The binder covers a mostly helical surface on an HTH arsR-type domain-containing protein from Actinomycetota. Much of this surface is hydrophobic, with charged side chains along its edges. The binder is an 86-residue minibinder that lays three helices and a loop against it.

Target sequence: MFRALGDPVRLRLMSMIASVPEICVCDLTPEFALSGPTISHHLKVLRDAGLVESDRRGTWVWYRVRADAFRQLGALLHIPAPTEASA

Starting binder: SKKEIKKKIKFYKEQIKDLKDLIPAAKKVIKSFKKEIKKAKKKGKTKRAKFVKKPLKALKKMFTLAALKRLKKYYKNIVKELKKLL

Predicted structure:
């Protein structure tokens, strides 16, 4: 998980994907001075790490943060208090 | 078993290494977003500034630098305690 995010490009991608409910790859790639295949590789690394998920809608692939990954990150980065957590 | 303890130590050491890379990456991306927002405001591009503020806010919500450093220290303490069991 953290290994996939230890790269400035992937962390920027993750931040952009996490900022909205979902985002099209067509809105991600113009934000970088990198080739489409290079961006696709970084997105694959994030997807294989279980951080994002994708689905194709016609011509374009859409991305979102996996809800489980977002909850796991929140739990790891907050003070753990399992007895205080909602069931 | 000592075999499982050594496996856990290796796991947490790998997490510590990955956090060492994540912390400077987070600093760099935060700085980059802030620079982009400042540039957009200077050019009067209010919509662009609002667009970039969203991922900056999301990054800070996911990863405060304090929280990352705290987690790294927490994992270092786990490794220290696990080594006592060997």

The binder's first helix runs from target F2 and R3, past P8 and L11, to R12. Its second helix covers target S15, M16, A18 and S19, while the following loop and third helix reach L5, L73 and L77.

All structures and effects described here are computed by a model, not measured. Every substitution is in the binder, and each mutant is compared with the parent sequence, meaning the best design up to that point.

E14A ranks about the same as the parent sequence. This first-helix glutamate only grazes target R3, and alanine makes no steady contact. Opposite charges that barely meet seem to contribute little, and E14 stays.

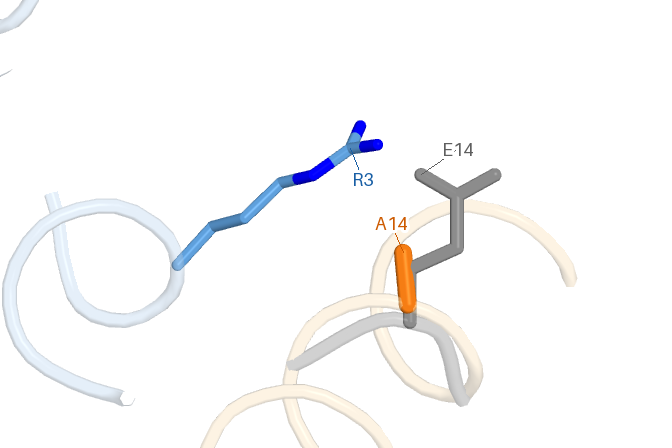
E14A near target R3, with the old side chain in gray, the new one in orange and the target in blue. In every panel, a dashed line is a polar contact in that particular model; the text counts only contacts that most of the models share.

With A58V, the predicted binding is essentially unchanged. In the second helix, valine keeps alanine's contacts with target A18 and S19 and also reaches F70. Nearby, binder L59 gains target S15 and binder M62 trades M14 and A18 for L73, while binder F33 loses S15. The extra bulk appears merely to redistribute the packing, so A58 remains.

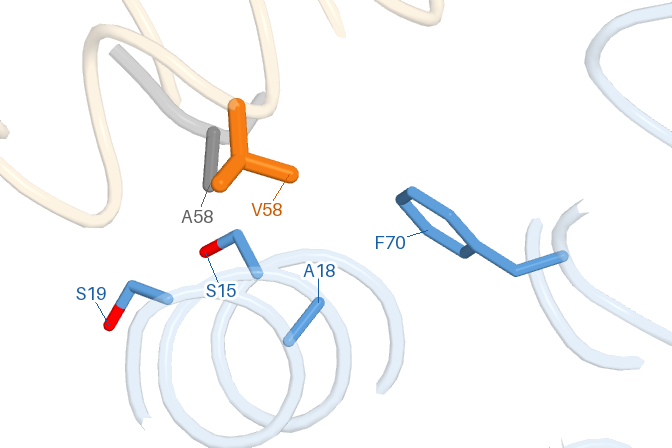
A58V with target S15, A18, S19 and F70.

P55H also leaves the ranking about where it is. The second-helix proline lies against target S15, M16 and S19. Histidine keeps M16 and hydrogen-bonds to S19 but gives up S15, with small contact shifts elsewhere. The new bond may just offset the lost packing, and the substitution is not kept.

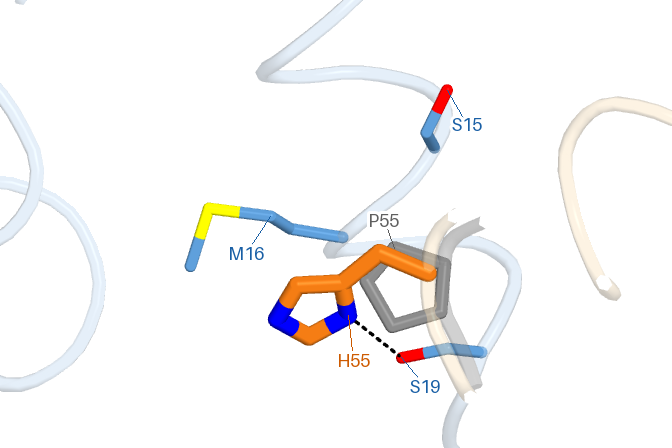
P55H with target S15, M16 and S19.

L19R is predicted to bind far more weakly. In the parent sequence, this first-helix leucine rests against the ring of target F2. The model cannot place the mutant reliably, so there are no new contacts to inspect. A long, charged side chain is plausibly a poor replacement for leucine's compact hydrocarbon surface, and L19 is retained.

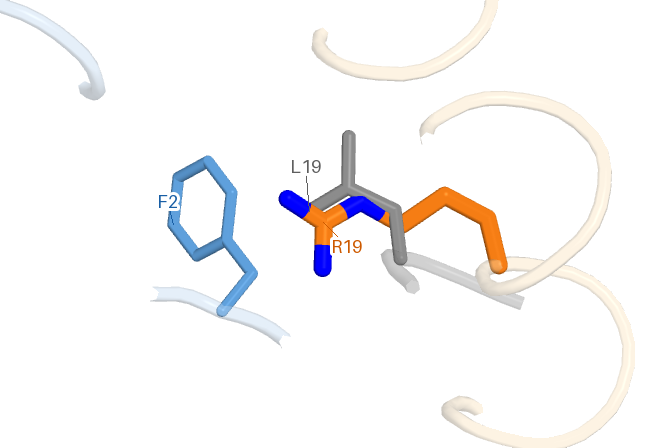
L19R beside target F2, with the mutant laid onto the parent's pose.

I37V makes no appreciable difference to the ranking. Neither side chain at this first-helix position stays in touch with the target, so removing one carbon has little to disturb at the interface. The parent sequence is unchanged.

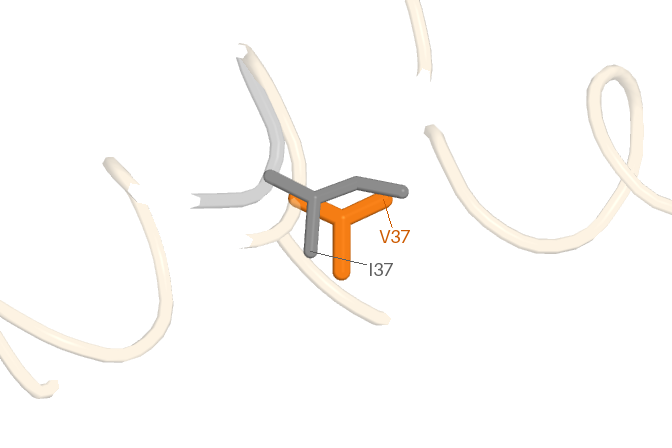
I37V, with no target residue close enough to be drawn.

F63Y ranks worse. From the loop after the second helix, phenylalanine sits among target L5, L11, L73 and L77, and tyrosine keeps all but L77. Its hydroxyl lengthens the side chain and needs a hydrogen-bonding partner, which leucines cannot offer through their side chains. That mismatch may explain the result, and F63 stays.

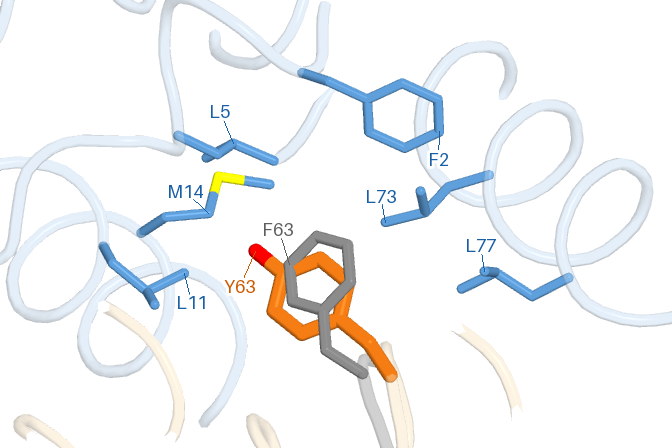
F63Y with target F2, L5, L11, M14, L73 and L77.

Combining L19A with F63K makes the binder much less likely to bind, by the model. Alanine scarcely reaches target F2, and lysine has no steady contact in the leucine cluster that phenylalanine occupies. Binder F33 also loses target S15, and binder M62 loses M14 and A18. Two hydrophobic sites are stripped together, so the cost cannot be divided between them. Both substitutions are dropped.

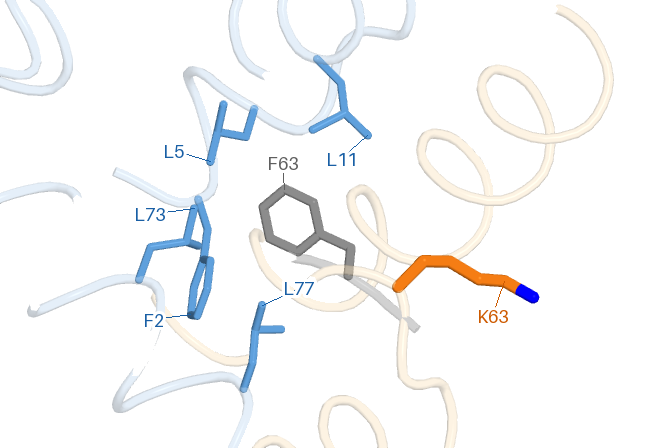
F63K with target F2, L5, L11, L73 and L77.

The E36M mutant is predicted to destabilize the complex. This first-helix glutamate forms a salt bridge with target R12, although it also lies near the like charge of target E31. Methionine removes that repulsion and packs against R12, but cannot pair with its charge. The salt bridge seems to be worth more than either gain, and E36 is kept.

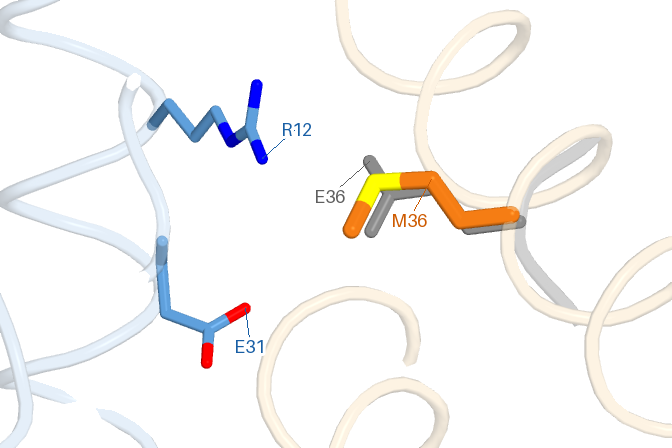
E36M with target R12 and E31.

F63W ranks lower than the parent sequence. Like tyrosine, tryptophan touches target L5, L11 and L73 but not L77. Both rings are larger than phenylalanine's and carry a polar group, which suggests that this site prefers a smaller, wholly nonpolar ring. Phenylalanine remains in place.

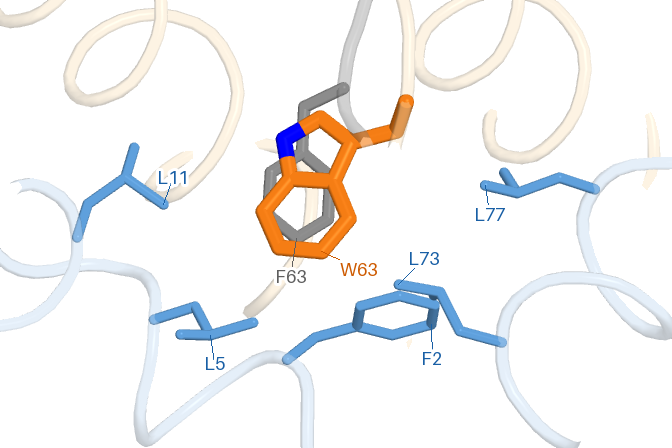
F63W with target F2, L5, L11, L73 and L77.

Together, L19Q and F33Y rank far worse. Glutamine still lies against target F2. Further along the first helix, phenylalanine packs on target R12 and S15, whereas tyrosine keeps the R12 packing and hydrogen-bonds to S15 and the R12 backbone. Binder L59 gains S15 too. These contacts do not explain the drop. A polar amide against F2 is one suspect, given L19R, but tyrosine could also contribute. Neither is carried forward.

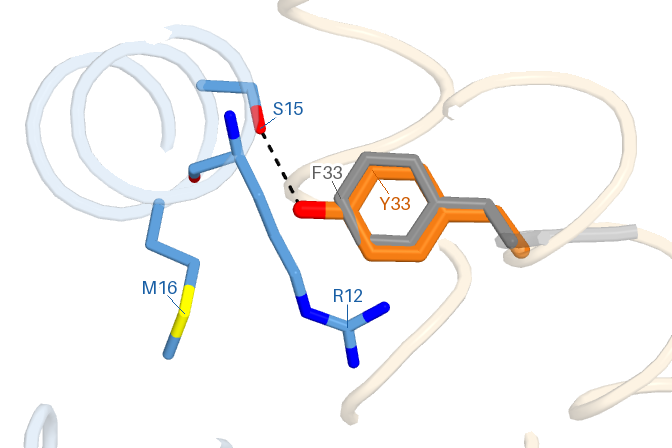
F33Y with target R12, S15 and M16.

For L19K with L22S, the prediction is much weaker binding. These leucines sit about a helical turn apart, both touching target F2, with L22 also reaching L5 and L11. No dependable pose emerges for the mutant. Putting a charge and a small polar group here probably dismantles a continuous hydrophobic patch, though their separate effects are unknown. Both leucines stay.

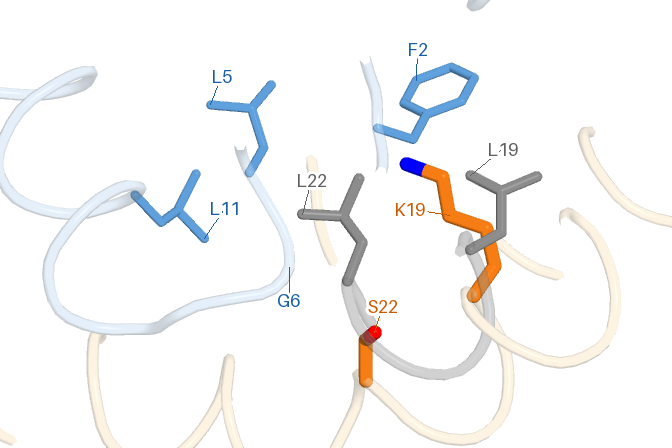
L22S and L19K with target F2, L5, G6 and L11, the mutant laid onto the parent's pose.

The pair E14F and F33V is far less likely to bind, by the model. Its placement is too uncertain to read contacts from. Valine is probably too short to cover target R12 and S15 as F33 does, while E14F puts a bulky ring at the edge near target R3. The tolerance for alanine at position 14 says little about phenylalanine, so either substitution could be responsible. Both are discarded.

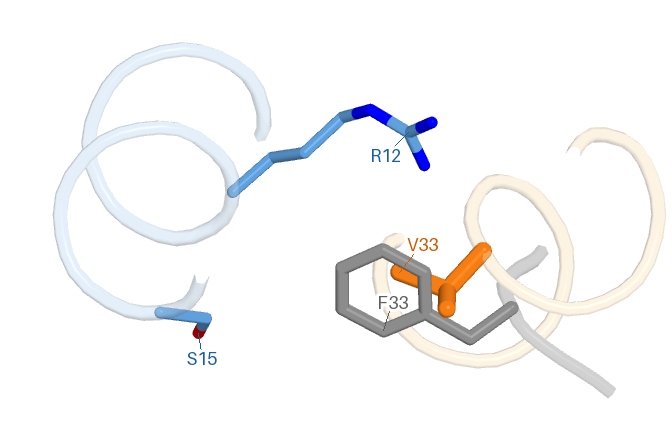
F33V with target R12 and S15, the mutant laid onto the parent's pose.

L22M ranks level with the parent sequence. Methionine keeps target L5 but loses F2 and L11. Meanwhile, binder V29 also loses L11, and binder F63 picks up target M14. A flexible hydrophobic side chain appears acceptable here despite the altered packing, but it brings no advantage, so L22 stays.

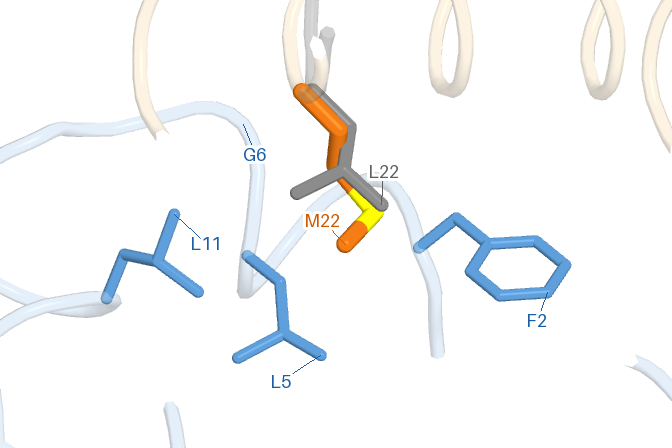
L22M with target F2, L5, G6 and L11.

M62H is predicted to bind more tightly. At the end of the second helix, methionine touches target M14, A18 and F70, whereas histidine touches only F70. Next door, binder F63 gains M14 and loses L77. Histidine's ring may suit the aromatic F70 or let F63 settle better, though the contacts alone do not establish why it helps. Because F63 releases L77 here too, that loss is unlikely to be the whole explanation for F63Y and F63W. The M62H mutant becomes the parent sequence.

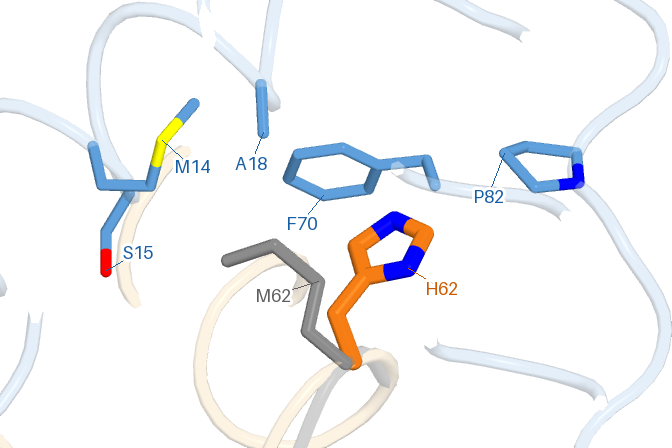
M62H with target M14, S15, A18, F70 and P82.

Adding K28I and T64P gives a mutant that ranks higher than this new parent sequence. In the first helix, isoleucine packs on target P8 as lysine does, perhaps offering a better nonpolar match to the proline ring. In the loop, threonine brushes target I79, and proline brushes L77 instead. Proline restricts the backbone and might steady the loop that holds F63. The contacts change little and neither substitution is tested alone, so the credit belongs to the pair. Both join the parent sequence.

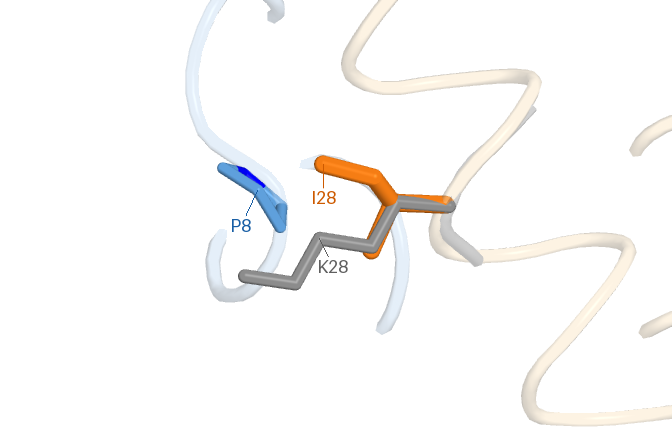
K28I beside target P8.

D18K with L19M is predicted to destabilize the complex severely. In the parent sequence, D18 packs on target F2 and R3, and L19 on F2. The model finds no trustworthy arrangement for the mutant. Lysine brings a positive charge next to R3, which may repel it, and methionine, though hydrophobic, may fit F2 less well than leucine. The two effects cannot be separated, and neither substitution is kept.

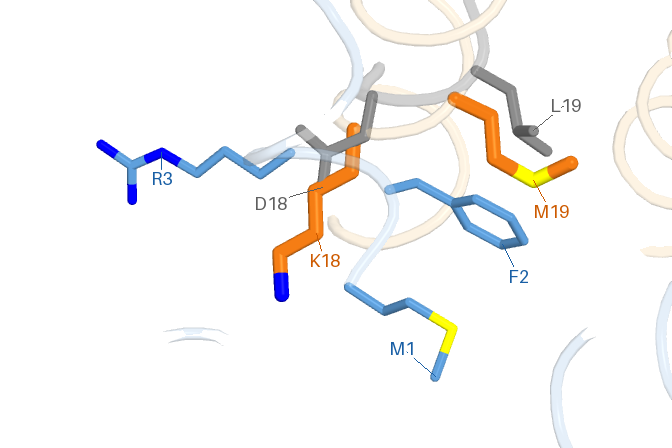
D18K and L19M with target M1, F2 and R3, the mutant laid onto the parent's pose.

The best design overall carries M62H, K28I and T64P. It ranks better than the starting binder, and its interface is predicted with confidence.

Final binder: SKKEIKKKIKFYKEQIKDLKDLIPAAKIVIKSFKKEIKKAKKKGKTKRAKFVKKPLKALKKHFPLAALKRLKKYYKNIVKELKKLL

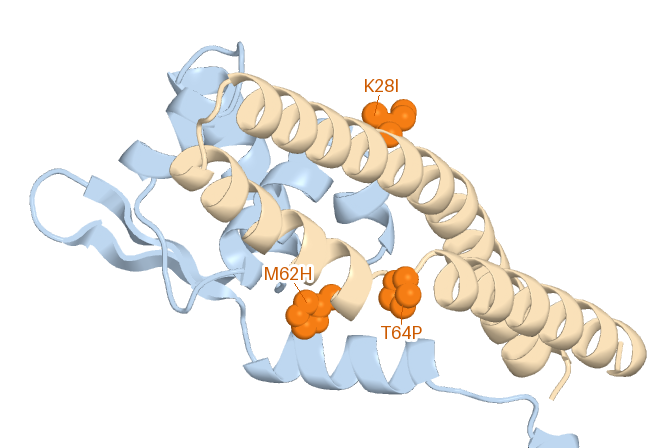
The final complex, with the target in pale blue, the binder in pale orange and the side chains that differ from the start as orange spheres.

Against this target, the predictions favor well-fitted hydrophobic side chains backed by a salt bridge. Binder position 19 is best left as leucine against target F2: every mutant that replaces it ranks far worse, although only arginine is tested alone. Position 22 takes leucine or methionine beside target L5. Position 63 favors phenylalanine, which in the final design sits among target L5, L11, M14, F70 and L73. Near target R12, the predictions favor glutamate at 36 and, less certainly, phenylalanine at 33. Aspartate at 18, beside target R3, is worth keeping on similarly indirect evidence.

The predicted gains come from histidine at 62, against target F70, and from isoleucine at 28, against target P8, combined with proline at 64. Positions 14, 37, 55 and 58 accept the single substitutions tried without benefit. The model's results argue against putting a charge at 19, enlarging the ring at 63 or giving up the salt bridge to target R12.